# Mutating a minibinder against the allophycocyanin alpha chain

Burying nonpolar side chains favors association, but burying a charge without a partner is costly. The site on the allophycocyanin alpha chain from Cyanophyceae posed both problems, with leucines and aromatic rings lying among charged groups, mostly on helices. A 67-residue minibinder met this surface with a helix, strands and loops.

Target sequence: MFKPLTRLTIDADGRYATDQELQFLQDFLDTAETRVSAYEKIRDNEEQIIHRWEAQKRSLPQDTFHMGDRDVTEICRRDMTNVFRCSITAILFGDLDRLREGLLIWYQTIVRAYNYTEYAKISYKVIQETVKDFLEPDEVAMVLPALKLDHTILSS

Starting binder: GLSVYIYDRNGNQLMPPLRLKDNKRSVELVIRLVEVKKRIYSLAKEEDFTIVVRDDDGKELIKITVN

Computed backbone of the complex, before any changes:
Amino acid sequence: MFKPLTRLTIDADGRYATDQELQFLQDFLDTAETRVSAYEKIRDNEEQIIHRWEAQKRSLPQDTFHMGDRDVTEICRRDMTNVFRCSITAILFGDLDRLREGLLIWYQTIVRAYNYTEYAKISYKVIQETVKDFLEPDEVAMVLPALKLDHTILSS
Amino acid sequence: GLSVYIYDRNGNQLMPPLRLKDNKRSVELVIRLVEVKKRIYSLAKEEDFTIVVRDDDGKELIKITVN
Repeated sequence: MFKPLTRLTIDADGRYATDQELQFLQDFLDTAETRVSAYEKIRDNEEQIIHRWEAQKRSLPQDTFHMGDRDVTEICRRDMTNVFRCSITAILFGDLDRLREGLLIWYQTIVRAYNYTEYAKISYKVIQETVKDFLEPDEVAMVLPALKLDHTILSS
Repeated sequence: GLSVYIYDRNGNQLMPPLRLKDNKRSVELVIRLVEVKKRIYSLAKEEDFTIVVRDDDGKELIKITVN
């Protein structure tokens, strides 16, 4: 269930919600079409977005496709795809706490355990630029908070 | 007034009801909420929900299940 509605119903239990209390719900509903459009575009173009993301990473001087002698290209693609799917779903529902607590805190532990922090720093910054090629500016603004949260947590 | 209830697939009430005044703005807000929630959950194939809207007499005005 999306968090703004749950919080509102708890705070206003036993009385009518005020116009001010409904403002959060109004804002969520007003942005719904933009969030849906962004979600659909990302879903429909996922393979192209991930391919473009890889190409943009390859154009950088730092090699993020090897950990020592091991080629980690496929692992990186799989993990970016999974995190990206969770991130756009969080935007669709307006629930970044679900993204943070349901995926990112756990995956952060994995990233730290394997010393992947430097690759994550680059990977989750590049994806923020990649999506601009596939979305309108208002759609980019809508998804960036989730992508920035990915970067913040996974590069820590 | 209007009371908006949300239930999970097992019939458990997920939150206290949202209480709205019985006016045109509240009716429009409920309609938008139902349509947006139906669209979002259908699109993402996430949790099954049932949304029920009742009047002050307890009469069910709207019942929509998203699966």

All structures, and every gain, loss or lack of change described here, came from computation rather than measurement. Each variant was compared with the reference, the best design up to that point.

## Leu18 to Met and Leu43 to Arg

Mutating Leu18 to Met and Leu43 to Arg gave a predicted loss. Binder Leu18, on the second strand, had packed against target Leu8 and Thr9, and the helical Leu43 against target Val36, Tyr39, Glu40 and Leu92. The variant could not be placed reliably, leaving the cause open.

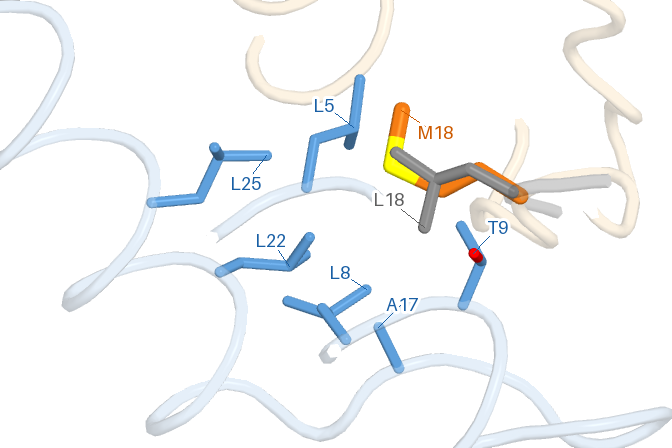
Leu18 to Met near target Leu8 and Thr9, with the old side chain gray, the new one orange and target residues blue. These views use one predicted model apiece and draw its polar contacts as dashes; the text follows the consensus of the predictions, so the two can differ.

## Glu47 to Tyr

Changing Glu47 to Tyr left predicted binding about the same. This loop glutamate had no lasting target contact. Tyrosine reached target Phe93, but the added contact brought no evident benefit, and the reference stood.

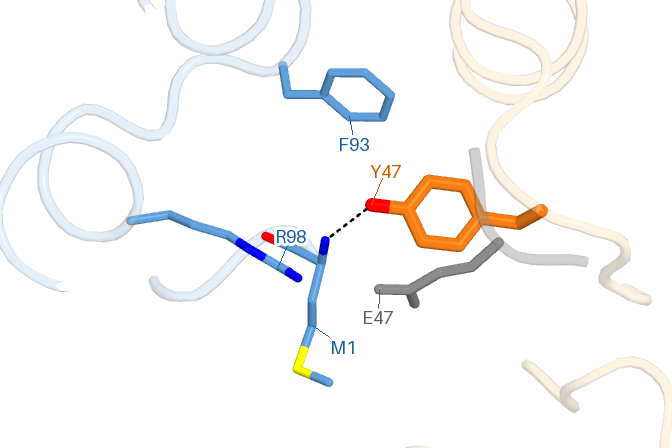
Glu47 to Tyr near target Phe93 and Arg98.

## Leu20 to Met

Replacing Leu20 with Met produced a large predicted gain. Both side chains packed from the second strand onto target Leu22. Elsewhere, binder Arg25 gained hydrogen bonds to target Gln23 and the Asp19 backbone, while some packing was lost. The flexible, unbranched methionine may have let the neighboring helix settle differently. This variant became the reference.

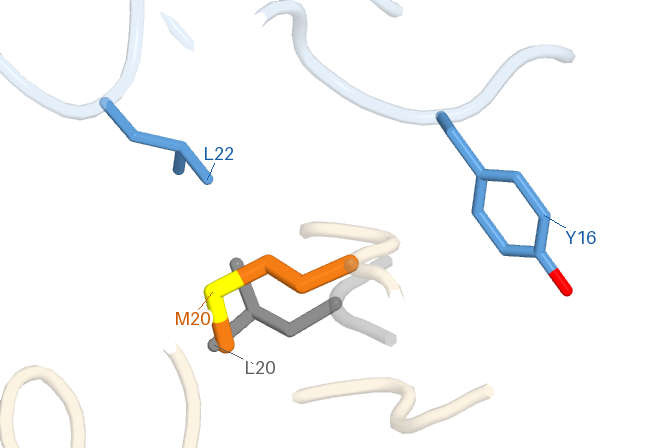
Leu20 to Met beside target Tyr16 and Leu22.

## Glu46 to Thr and Asp56 to Trp

With Glu46 changed to Thr and Asp56 to Trp, predicted binding was weaker. The shorter threonine only grazed target Phe93, where glutamate had packed. In another loop, tryptophan gave up aspartate's faint contact with target Tyr16. Either change could have contributed, and neither was kept.

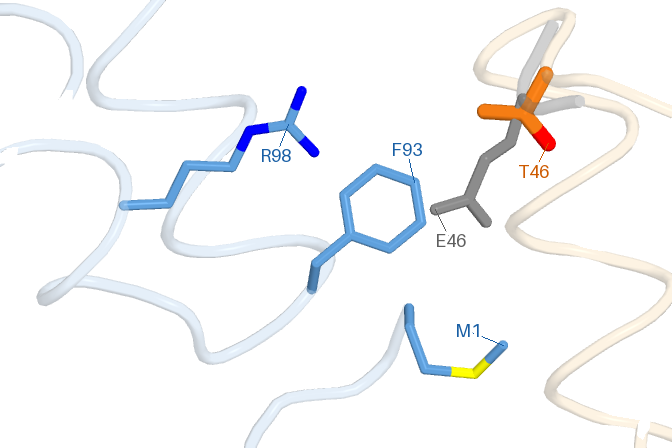
Glu46 to Thr near target Phe93 and Arg98.

## Leu18 to Phe, Leu29 to Glu and Lys37 to Arg

Combining Leu18 to Phe, Leu29 to Glu and Lys37 to Arg was predicted to destabilize the complex greatly. No dependable binding geometry emerged. Binder Leu29 had lain against target Leu22, Leu25 and Gln26, so glutamate there might have buried a charge near the acidic target Asp19. A bulkier residue 18 beside target Leu8, or arginine beside target Met1 and Phe2, could also have mattered.

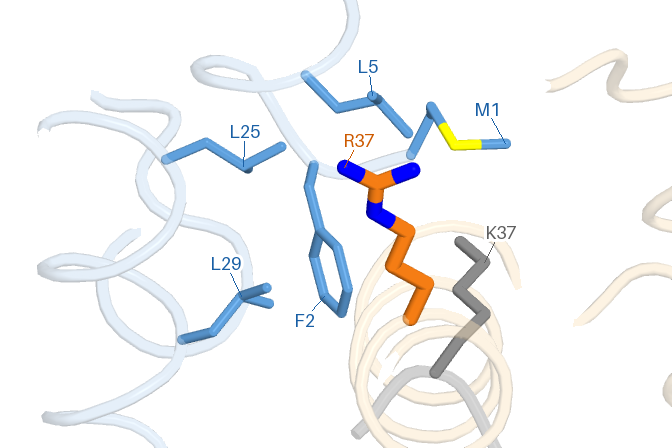
Lys37 to Arg, overlaid on the reference pose, near target Met1 and Phe2.

## Lys37 to Phe

Mutating Lys37 to Phe was predicted to be roughly neutral. From the binder helix, lysine had contacted target Met1 and Phe2, whereas the ring contacted Phe2 and Leu5. Although chemically suited to this nonpolar patch, it seemed mainly to trade contacts, and the reference was unchanged.

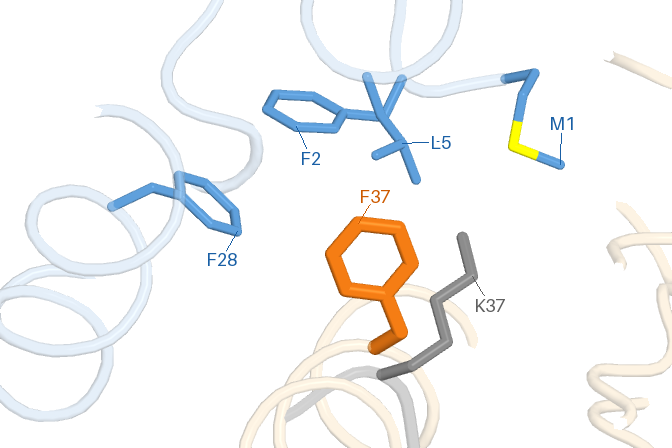
Lys37 to Phe among target Met1, Phe2, Leu5 and Phe28.

## Lys21 to Pro and Lys37 to Phe

Pairing Lys21 to Pro with Lys37 to Phe was predicted to stabilize the complex. Proline packed against target Tyr16, which lysine had only brushed, and Phe37 covered target Met1, Phe2 and Leu5. Since Phe37 alone had been neutral, proline probably made the difference, perhaps by stiffening its loop against the aromatic ring. Both mutations were carried forward.

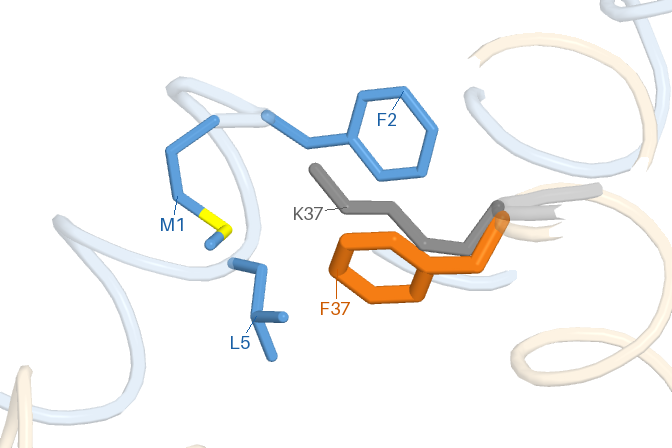
Lys37 to Phe beside target Met1, Phe2 and Leu5.

## Leu29 to Arg and Leu33 to Met

Changing Leu29 to Arg and Leu33 to Met in the helix brought a predicted gain. Arginine kept the packing on target Leu22 while adding a salt bridge to Asp19 and a hydrogen bond to Gln26. Its hydrocarbon stem and charged tip plausibly suited this boundary between nonpolar and polar surface. Met33 retained target Leu29 but lost Leu5. The pair entered the reference with their separate contributions unresolved.

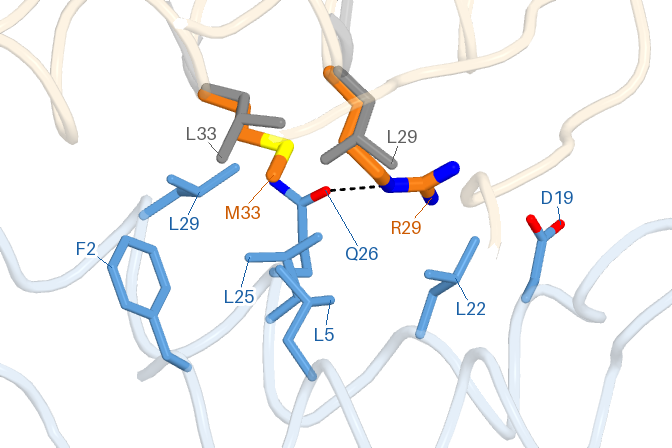
Leu29 to Arg and Leu33 to Met near target Asp19, Leu22, Gln26 and Leu29.

## Phe37 to Ile and Leu43 to Lys

Predicted binding weakened when Phe37 became Ile and Leu43 became Lys. Phenylalanine had by now spanned target Met1, Phe2, Leu5, Leu25 and Phe28, while isoleucine scarcely reached Phe2. Lysine formed a salt bridge with target Glu40 but abandoned Val36 and Leu92. The ion pair apparently could not repay the lost nonpolar packing.

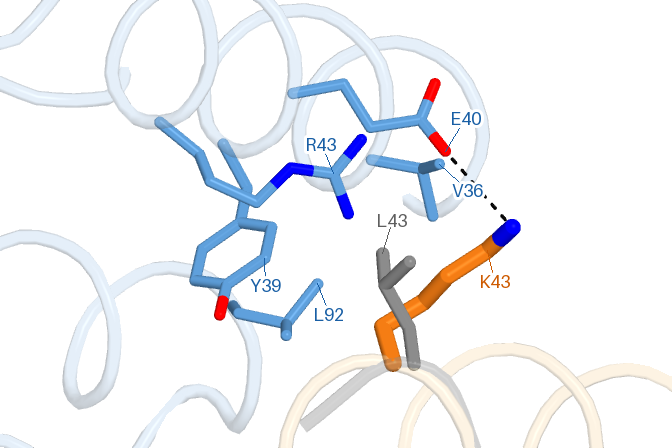
Leu43 to Lys near target Val36, Tyr39, Glu40 and Leu92.

## Leu18 to Ala and Phe49 to Tyr

Mutating Leu18 to Ala and Phe49 to Tyr caused a large predicted loss. Leucine had fitted against target Leu8, Thr9 and Leu22, but alanine only skimmed Leu5 and Thr9, probably leaving a gap. On the third strand, residue 49 switched from target Phe2 to Met1, which may have added to the cost.

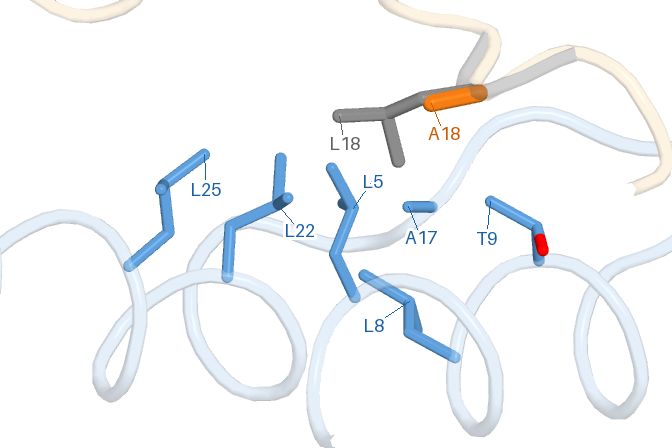
Leu18 to Ala near target Leu5, Leu8, Thr9 and Leu22.

## Pro16 to Leu, Ile40 to Asn and Glu46 to Phe

Together, Pro16 to Leu, Ile40 to Asn and Glu46 to Phe made predicted binding stronger. Leu16 kept proline's contacts with target Thr9, Ile10 and Asp13. Asn40 gave up packing on target Phe28 and Phe93 but hydrogen-bonded to the Leu92 backbone, giving its amide a partner. Phe46 exchanged a salt bridge to target Arg98 for packing on Phe2, Phe93 and Arg98, a reasonable setting for an aromatic ring. No mutation could be credited individually, and all three joined the reference.

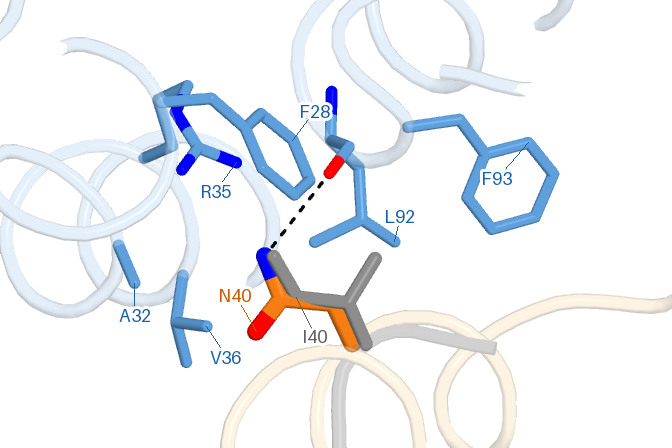
Ile40 to Asn near target Phe28, Leu92 and Phe93.

## Met33 to Ile and Val36 to Tyr

Changing Met33 to Ile and Val36 to Tyr was predicted to destabilize the complex substantially. Binder Val36 had nestled against target Phe28, Leu29 and Ala32. Tyrosine left Leu29 and hydrogen-bonded to target Arg35 and the Leu92 backbone, while Ile33 added target Leu25 and Phe28. However, binder Arg29 and Arg32 lost their hydrogen bonds to target Gln26 and the Leu29 backbone, respectively, suggesting that the new shapes displaced the helix.

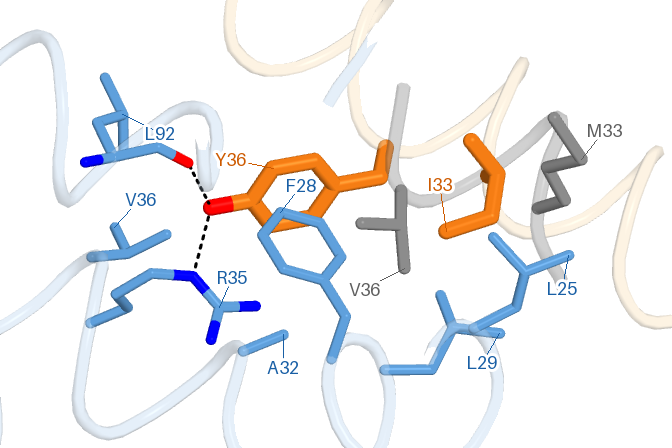
Val36 to Tyr and Met33 to Ile near target Phe28, Leu29, Arg35 and Leu92.

## Pro21 to Arg and Arg25 to Tyr

A large predicted loss followed the mutation of Pro21 to Arg and Arg25 to Tyr. Residue 21 still packed on target Tyr16, but Tyr25 made no persistent contact, forfeiting the salt bridge to target Asp19. Both the missing charge pair and a looser loop were plausible causes.

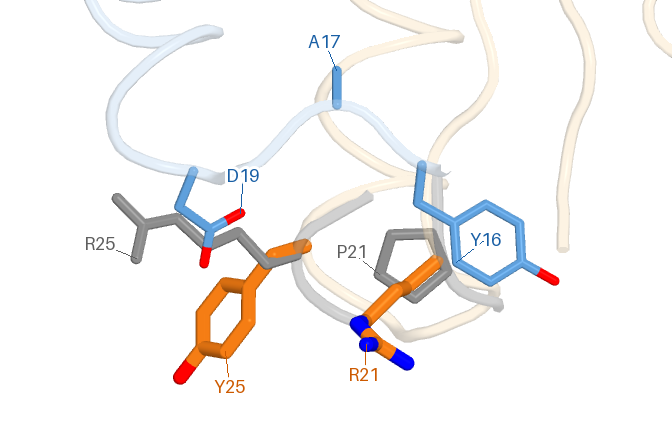
Pro21 to Arg and Arg25 to Tyr near target Tyr16 and Asp19.

## Met15 to Ile, Phe46 to Gly and Glu47 to Tyr

The loop mutations Met15 to Ile, Phe46 to Gly and Glu47 to Tyr weakened predicted binding. Ile15 preserved contacts with target Leu5, Thr6 and Thr9, whereas Gly46 lost Phe2, Phe93 and Arg98. Tyr47 packed on the latter two but gave up the salt bridge that Glu47 had acquired with target Arg98. It apparently could not replace the missing ring.

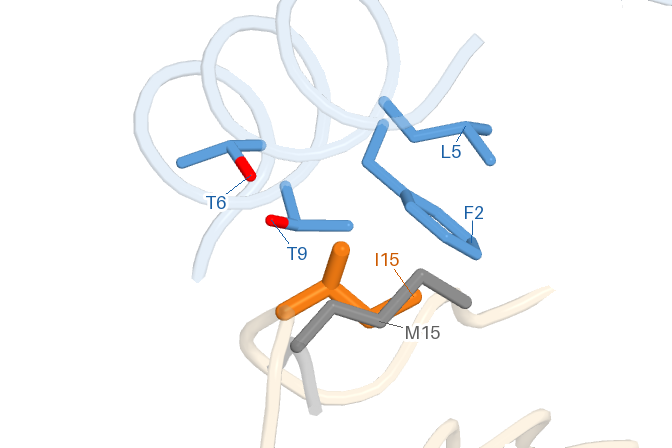
Met15 to Ile beside target Leu5, Thr6 and Thr9.

## Leu18 to Gly and Pro21 to Ala

With Leu18 mutated to Gly and Pro21 to Ala, predicted binding was much weaker. The modelled placement was uncertain. Removing the side chain that met target Leu8, Thr9 and Leu22, along with the proline against target Tyr16, probably cost both packing and backbone rigidity.

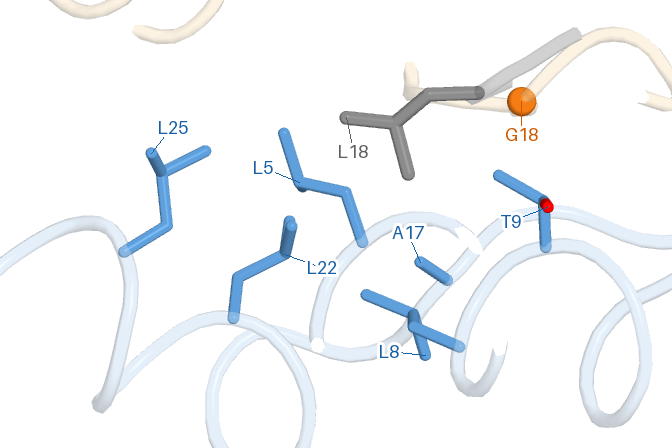
Leu18 to Gly, overlaid on the reference pose, near target Leu8, Thr9 and Leu22.

## Arg29 to Leu, Met33 to Ser and Val36 to Phe

Mutating Arg29 to Leu, Met33 to Ser and Val36 to Phe led to a large predicted loss. Residue 29 lost its polar links to target Asp19 and Gln26, and serine made only glancing contact with target Leu25 and Leu29. Like tyrosine before it, Phe36 reached target Leu92 but left Leu29, again hinting that a ring fitted poorly there.

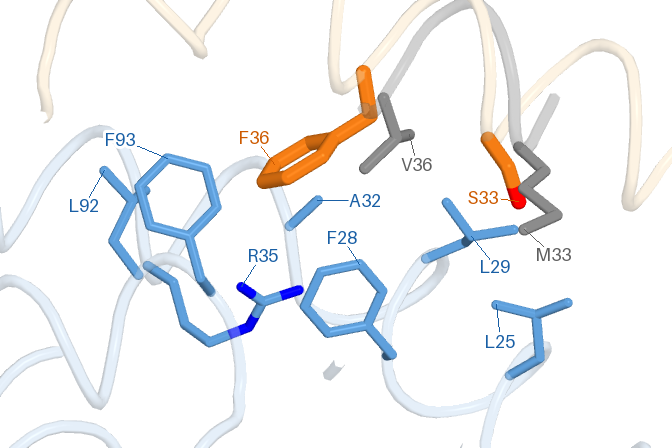
Val36 to Phe and Met33 to Ser near target Phe28, Leu29, Leu92 and Phe93.

## What the predictions favored at this site

The best design carried Leu16, Met20, Pro21, Arg29, Met33, Phe37, Asn40 and Phe46. It had a confidently modelled interface and much stronger predicted binding than the start.

Best binder: GLSVYIYDRNGNQLMLPLRMPDNKRSVERVIRMVEVFKRNYSLAKFEDFTIVVRDDDGKELIKITVN

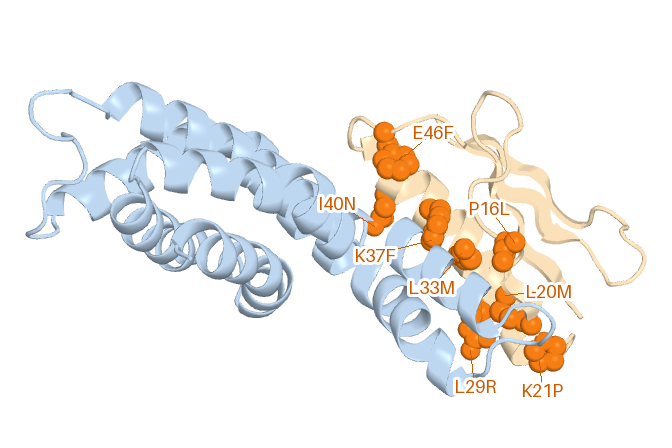
The final complex, with the target pale blue, the binder pale orange and side chains that differ from the start as orange spheres.

The predictions favored flexible, nonpolar Met20 against target Leu22, the only single mutation to give a gain, and rigid Pro21 against target Tyr16. Evidence elsewhere came mostly from combined mutations. It supported binder Leu18 against target Leu8, Thr9 and Leu22, compact Val36 against target Phe28, Leu29 and Ala32, and Leu43 against target Val36 and Leu92. Rings at binder positions 37 and 46 covered target Phe2 and its surroundings.

The favored polar groups had specific partners: binder Arg25 and Arg29 at target Asp19, and binder Asn40 at the target Leu92 backbone. The predictions argued against replacing binder Leu18, placing a ring at 36, putting a positive charge at 43, shrinking 46 or removing either arginine. Extra contacts alone did not ensure a predicted gain, especially when established ones were sacrificed.